# Designing a minibinder against a bacterial DUF3240 domain-containing protein

This site poses a mixed chemical problem. An acidic helix with nonpolar patches lies beside an exposed strand edge, with arginines nearby. A binder must cover hydrocarbon while finding partners for charges and backbone groups that would otherwise face water.

Target sequence: MKEMNCCLTLVCHKSQEERLVDHLLEHPDWVRGFSLTRIEGGSQKEKLPSMLEQVRGRSQRVQIVSVMNCDDAHELIAHLKRHEANPEIAYWMTPVIEFGRLA

Starting binder, 86 residues: MSRRERAERLLAEARRAAESGERLDADLRDLARAAYLLGVPALSDDPRAYLHFDLDAGVWIRMRDADGRVRTYSFDADGVPRPVRR

Backbone model:
């Protein structure tokens, strides 16, 4: 029985979402579930001071959140670094004090 | 058959199963992929668009139906549908 002691959050552009989700779904031994939410990077969308803000969904990002075992989260990140290396994909891990189900 | 066509058929099957109360005879991971490919993009104007997948509790997705309304479809880990919600 693995302890659910880690919350992994990944943030990527919506163009990268399909590949990340596929990796998560292919590894049920690490990832038992996740939530996926669309978020917007409003600051870049609202500031267009130069040509690098050629606007078309550049601020549209996806947040993926999974409560996992911490060692498994590190294995998943190592896997993603090997297969989906991209400096624009950010992640962080936070401790989970307690995971449970209300039933 | 293309990946997109398979996803369309699976989402249609999921809607039918939820409406009839019948168990969805499909891998819930495939349903999650279908929802990602078609359901989430179809909600591009909804800031609350989301997918929730849990191998132990089931899957929970929001989809836009033909009538334009967004509804929540969910299935337990065995593929048994829960009541459709707004």
């Amino acid at each position: 029985m693995k302890e659910m002691n880690c919350c992994l959050t990944l943030v990527c552009h919506k163009s990268q979402e399909e590949r990340l989700v596929d990796h998560l779904l292919e590894h049920p031994d690490w990832v038992r579930g996740f939530s996926l939410t669309r978020i917007e990077g409003g600051s870049q969308k609202e500031k267009l001071p130069s040509m690098l803000e050629q606007v078309r969904g550049r601020s549209q990002r996806v947040q993926i959140v999974s409560v996992m075992n911490c060692d498994d989260a590190h294995e998943l990140i190592a896997h993603l670094k090997r297969h989906e290396a991209n400096p624009e994909i950010a992640y962080w891990m936070t401790p989970v004090i307690e995971f449970g189900r209300l039933a | 058959m293309s990946r997109r066509e398979r996803a369309e058929r699976l989402l249609a099957e999921a809607r039918r199963a939820a409406e009839s109360g019948e168990r969805l005879d499909a891998d819930l991971r495939d349903l999650a992929r279908a929802a990602y490919l078609l359901g989430v993009p179809a909600l591009s104007d909804d800031p609350r668009a989301y997918l929730h997948f849990d191998l132990d509790a089931g899957v929970w997705i929001r989809m836009r139906d033909a009538d334009g309304r967004v509804r929540t479809y969910s299935f337990d880990a065995d593929g048994v549908p829960r009541p459709v919600r707004r």

All structures and binding effects here come from computation, not measurement. Each mutant carries one substitution and is compared with the incumbent, the best design so far.

## The helical face

How does binding shift, if at all, on changing tyrosine 36 to leucine in the binder's second helix?

Result: Predicted binding shifts upward, and this mutant becomes the incumbent. Tyrosine lies against target Glu17 and Glu18, hydrogen bonding to the latter's backbone. Leucine keeps the Glu17 contact and reaches target Val21 and Leu36. This nonpolar fit apparently outweighs losing both the hydrogen bond and binder Arg3's salt bridge to target Asp22.

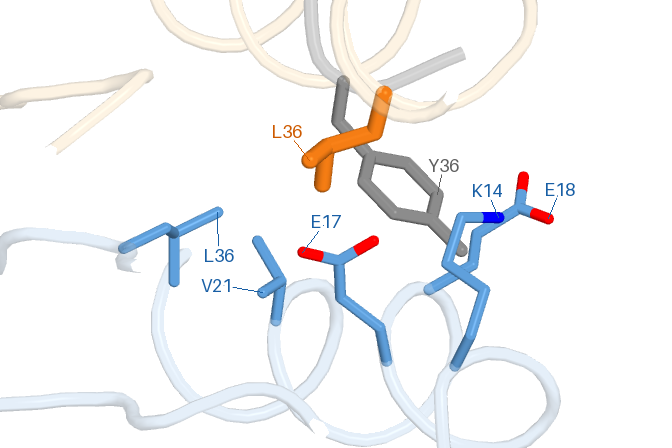
Tyrosine 36 to leucine near target Glu17, Glu18, Val21 and Leu36, with the old side chain gray, the new one orange and target residues blue. Each close-up shows one of several predicted models, with close polar atoms joined by dashes; only those that persist from model to model count as bonds in the text.

Is arginine 33 to tyrosine, in the same helix, a downgrade from the incumbent?

Result: Yes, a predicted downgrade. Arginine pairs with target Asp22 and rests on Leu25. Tyrosine gives up both to pack against and hydrogen bond with Glu18, while binder Arg3 switches from Glu18 to Asp22.

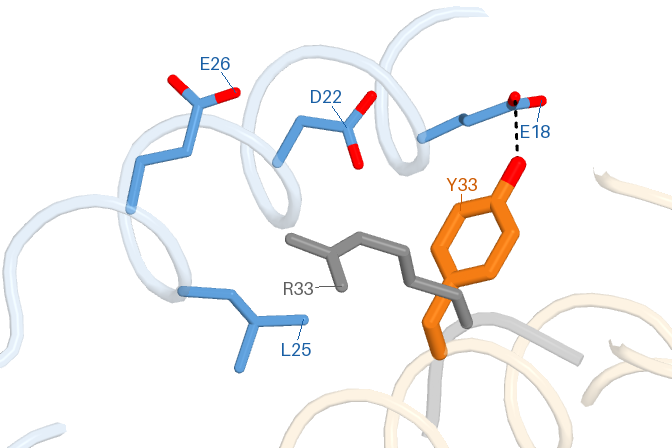
Arginine 33 to tyrosine near target Glu18, Asp22 and Leu25.

Does arginine 33 to phenylalanine affect binding?

Result: It seems to: modelled binding weakens. The ring contacts target Asp22 and Leu25 but cannot form a salt bridge. Binder Arg3 picks up Asp22, apparently without compensating.

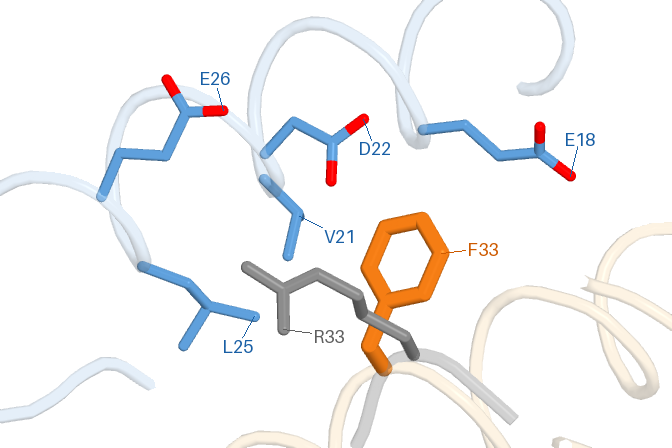
Arginine 33 to phenylalanine near target Asp22 and Leu25.

What does arginine 3 to glutamine, in the binder's first helix, do to the strength of the complex?

Result: Nothing notable is predicted. A salt bridge with target Glu18 dwindles to a glancing contact, suggesting that this charge pair contributes little.

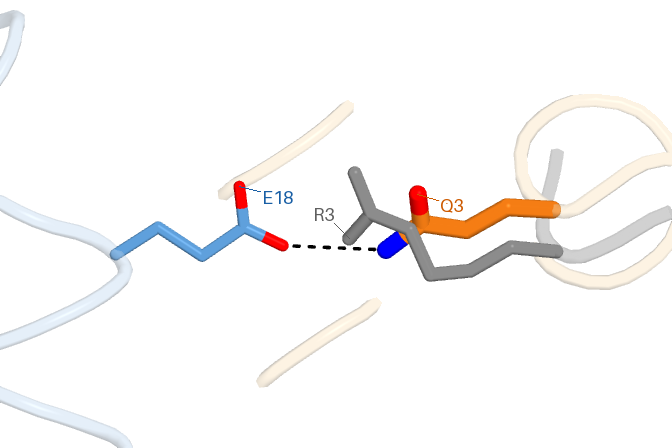
Arginine 3 to glutamine near target Glu18.

## The binder's strand and its flanking loops

Does aspartate 54 to lysine, in the binder's first strand, leave binding unchanged?

Result: No, predicted binding falls sharply. Aspartate pairs with target Arg101, whereas lysine only grazes Arg32 and Gly33, and binder Leu55 loses contact with target Pro28. A positive charge is probably unwelcome near these arginines.

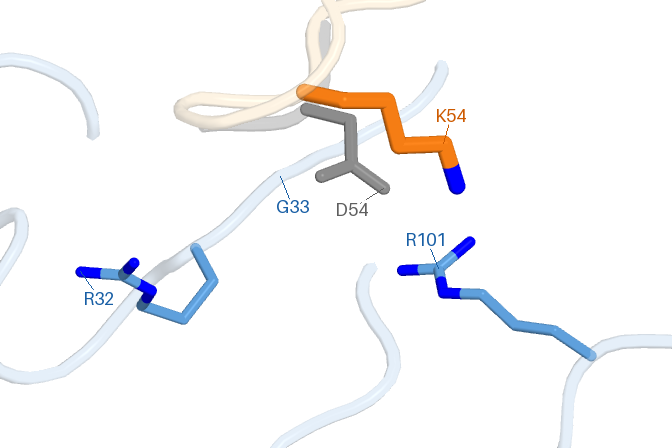
Aspartate 54 to lysine near target Arg32, Gly33 and Arg101.

How does aspartate 56 to asparagine, in the following loop, rate as a modification?

Result: Most likely harmful to predicted binding. Asparagine still touches target Arg32 but loses the salt bridge. The two side chains are similar in shape, which points to charge. Binder Ser44's backbone hydrogen bond to target Arg38 also disappears.

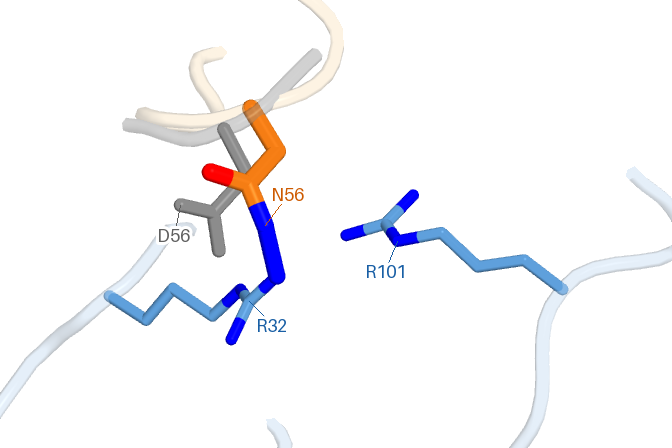
Aspartate 56 to asparagine near target Arg32 and Arg101.

Back on the second helix, which way, if any, does arginine 33 to valine shift binding?

Result: Downward, in the prediction. Short, uncharged valine scarcely reaches target Asp22 and Leu25, despite which binder Arg3 regains Asp22 and Ser44 bonds to target Lys14. All three replacements lose the salt bridge from position 33, the likely common cause.

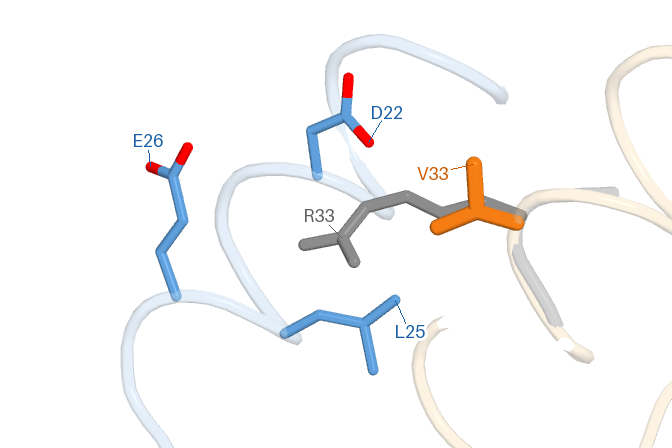
Arginine 33 to valine near target Asp22, Leu25 and Glu26.

Should aspartate 54 to threonine be considered a downgrade?

Result: Yes, a large predicted one. Threonine rests on target Gly33 without bridging to Arg101, and binder Ser44 loses its bond to target Arg38. Even a small, neutral polar group seems unable to replace the carboxylate.

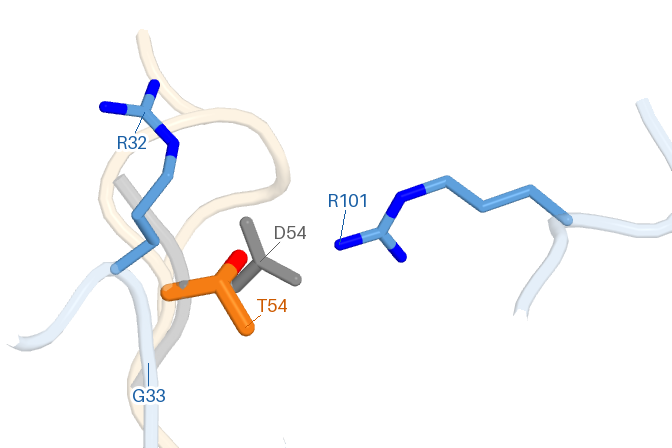
Aspartate 54 to threonine near target Arg32, Gly33 and Arg101.

Does aspartate 46 to asparagine, in the loop before the strand, affect binding?

Result: It does not appear to in the model. Aspartate only brushes target Arg38, and asparagine has no lasting contact. Binder Ala42 now meets Arg38 while Ser44's bond to it is lost, so that bond looks dispensable.

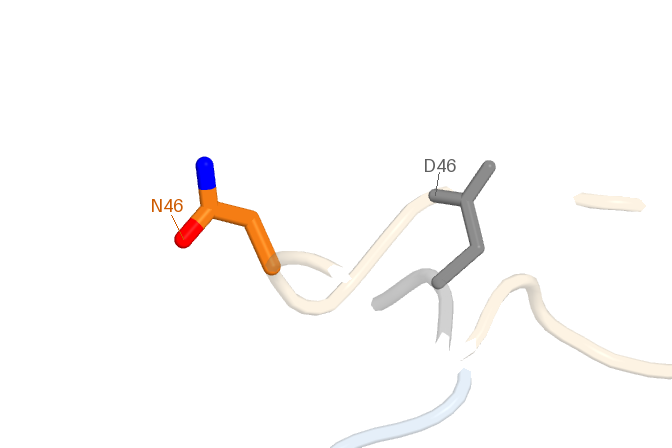
Aspartate 46 to asparagine, with the old binder laid onto the new pose and no target residue close enough to draw.

What does arginine 48 to serine, in the same loop, do to the complex?

Result: Nothing notable to its computed strength. Arginine merely skims target Thr37 and Arg38, and serine makes no consistent contact. Binder Ser44's bond again vanishes without evident cost.

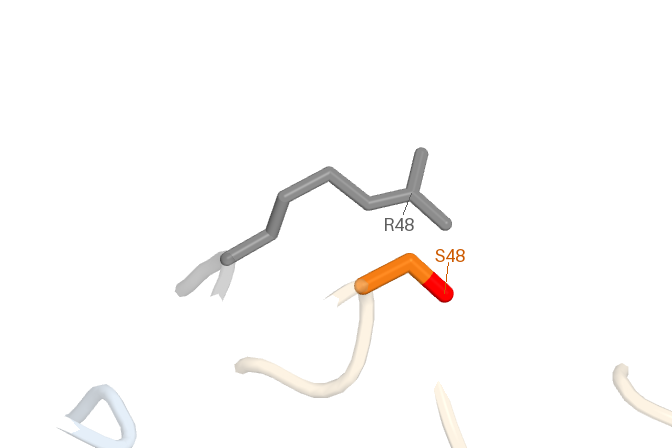
Arginine 48 to serine, with the old binder laid onto the new pose and no target residue close enough to draw.

Is binding unchanged by phenylalanine 53 to glutamate, within the strand?

Result: No, predicted binding drops steeply. Phenylalanine packs against target Leu25 and Phe34, and its backbone pairs with that of Phe34. The mutant has no reliable modelled placement, plausibly because burying a charge on this nonpolar patch is costly.

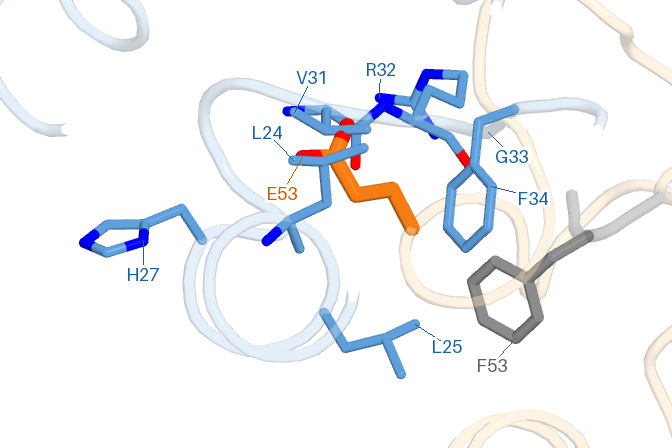
Phenylalanine 53 to glutamate, laid onto the earlier design's pose, near target Leu25, Val31 and Phe34.

How does aspartate 54 to isoleucine rate?

Result: Most likely very harmful to predicted binding. Isoleucine generally suits strands but offers target Arg101 no charge partner, and the mutant's position on the target becomes uncertain.

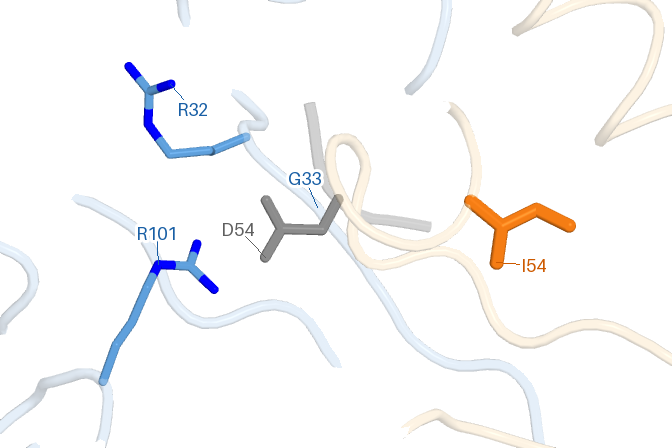
Aspartate 54 to isoleucine, laid onto the earlier design's pose, near target Arg32, Gly33 and Arg101.

How does binding shift, if at all, with leucine 51 to proline, also in the strand?

Result: Predicted binding shifts far downward. Leucine contacts target Phe34 and Leu36 and pairs with the Leu36 backbone. Proline lacks an amide hydrogen and distorts strands, which may explain why no dependable arrangement emerges.

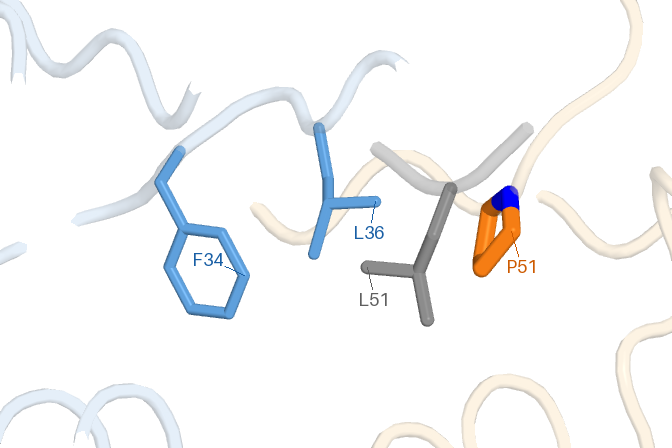
Leucine 51 to proline near target Phe34 and Leu36.

Is aspartate 54 to leucine a downgrade from the incumbent?

Result: Yes, a severe one in the prediction, with no trustworthy placement. Positive, polar and nonpolar replacements all fare badly, consistent with a need for the salt bridge to target Arg101.

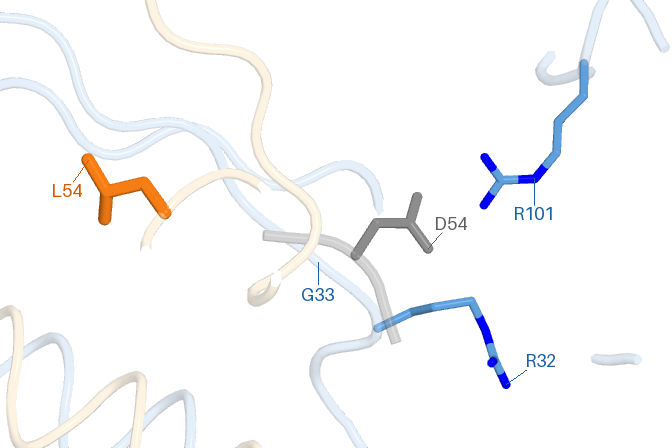
Aspartate 54 to leucine, laid onto the earlier design's pose, near target Arg32, Gly33 and Arg101.

Does alanine 49 to proline, in the loop just before the strand, affect binding?

Result: It seems to: predicted binding improves greatly, and this mutant becomes the incumbent. Both residues only graze target Leu36 and Thr37, so contacts do not explain the gain. Proline may stiffen the loop in a shape suited to binding.

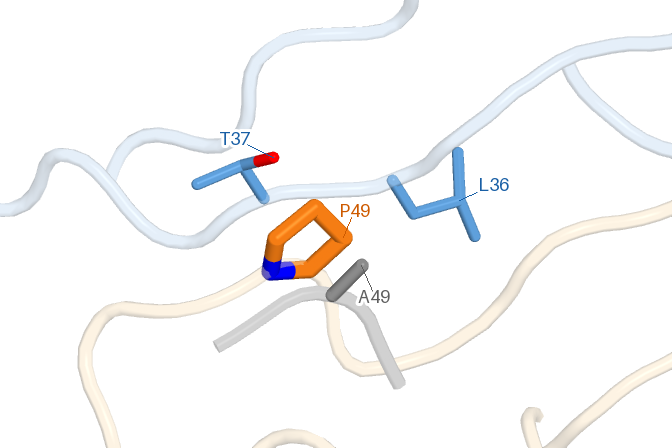
Alanine 49 to proline near target Leu36 and Thr37.

## Around target Leu25 and Pro28

What does arginine 29 to isoleucine, in the binder's second helix, do to the strength of the complex?

Result: It is predicted to weaken it. Both side chains lie against target Leu25. The mutant even adds contacts, from binder Ala32 to target Leu25 and from binder Leu36 to target Glu18, so packing leaves the decline unexplained.

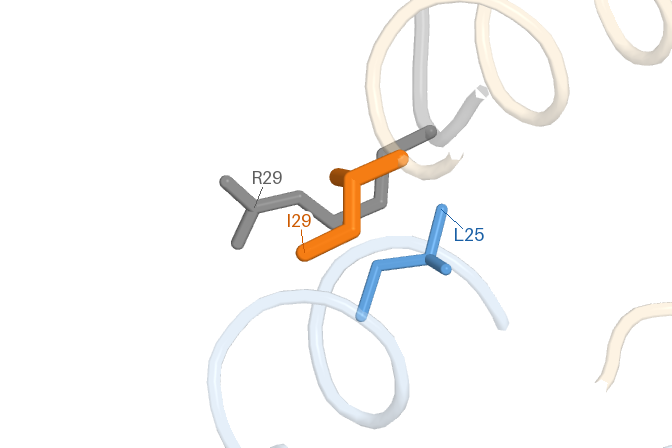
Arginine 29 to isoleucine near target Leu25.

Does arginine 29 to phenylalanine leave binding unchanged?

Result: No, computed binding goes down, although contact with target Leu25 persists. Both replacements remove a positive charge facing an acidic helix. That could matter, though Arg29 shows no salt bridge.

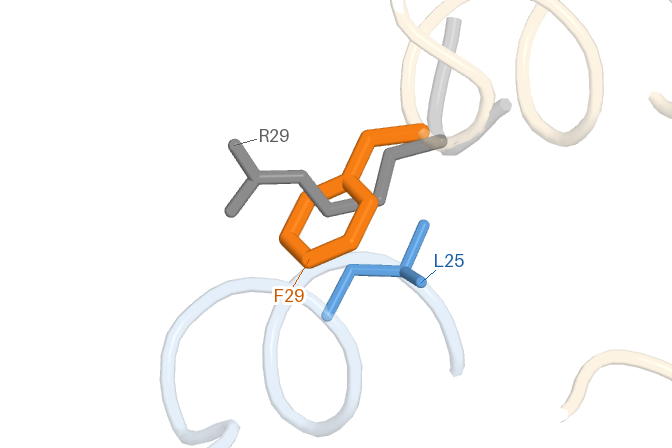
Arginine 29 to phenylalanine near target Leu25.

How does leucine 55 to tryptophan, in the loop after the strand, rate?

Result: Most likely beneficial to predicted binding, and this mutant becomes the incumbent. Both residues pack against target Pro28 and Arg32 and hydrogen bond backbone to backbone with Arg32. The partners are the same, but the broad indole ring may cover them more fully.

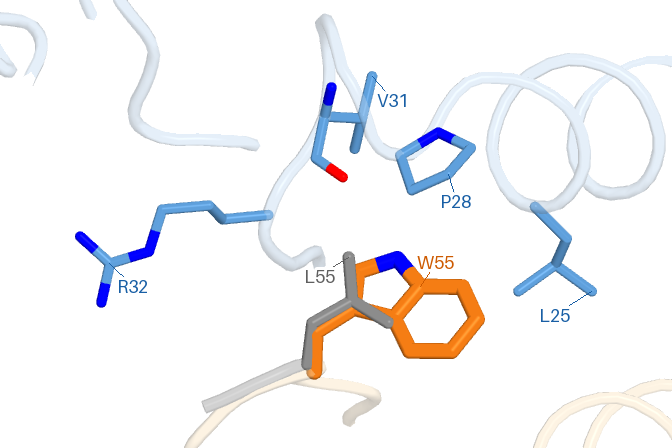
Leucine 55 to tryptophan near target Leu25, Pro28, Val31 and Arg32.

Which way, if any, does tryptophan 55 to proline shift binding?

Result: Far downward, by prediction. Proline still touches target Arg32 but loses the Pro28 contact and the backbone hydrogen bond, probably because it is small and has no amide hydrogen. A contact gained between binder Leu51 and target Phe34 does not rescue it.

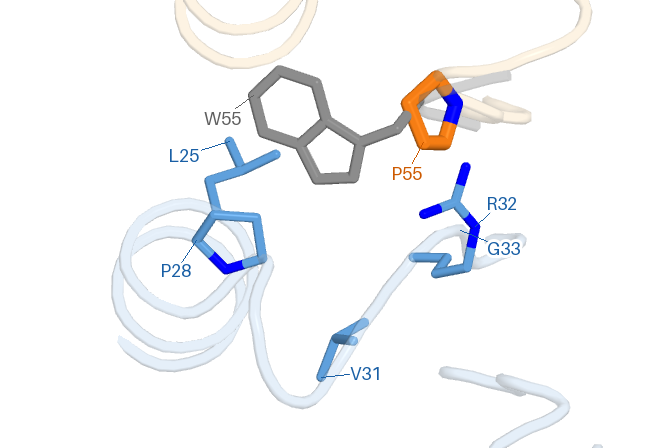
Tryptophan 55 to proline near target Pro28, Arg32 and Gly33.

## The whole interface

The best design combines tyrosine 36 to leucine, alanine 49 to proline and leucine 55 to tryptophan. It is predicted to bind far better than the start, with a confidently modelled interface.

Final sequence: MSRRERAERLLAEARRAAESGERLDADLRDLARAALLLGVPALSDDPRPYLHFDWDAGVWIRMRDADGRVRTYSFDADGVPRPVRR

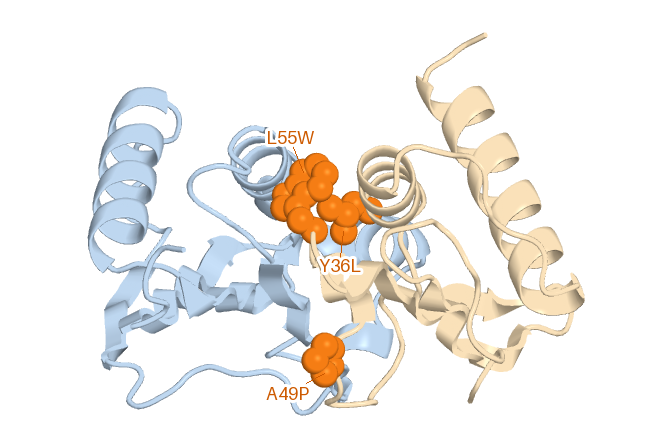
The final complex, with the target pale blue, the binder pale orange and side chains that differ from the start as orange spheres.

The predictions favor a binder whose backbone pairs with target Arg32, Phe34 and Leu36. Along this stretch, binder Leu51 and Phe53 supply nonpolar packing, Trp55 covers target Pro28 and Arg32, and Asp54 and Asp56 meet target Arg101 and Arg32 respectively. Binder Tyr50 and His52 also hydrogen bond to the target, but neither is tested by substitution.

Against the target's helix, they favor compact, nonpolar leucine at binder position 36 and arginines at 29 and 33. Binder positions 3, 46 and 48 tolerate the neutral replacements tried. Proline is favored at 49, just outside the paired segment, but disfavored at 51 and 55, where the backbone bonds to the target. The other changes to avoid are a charge in place of Phe53, uncharged replacements for Arg29, Arg33 or Asp56, and especially the loss of the negative charge at 54.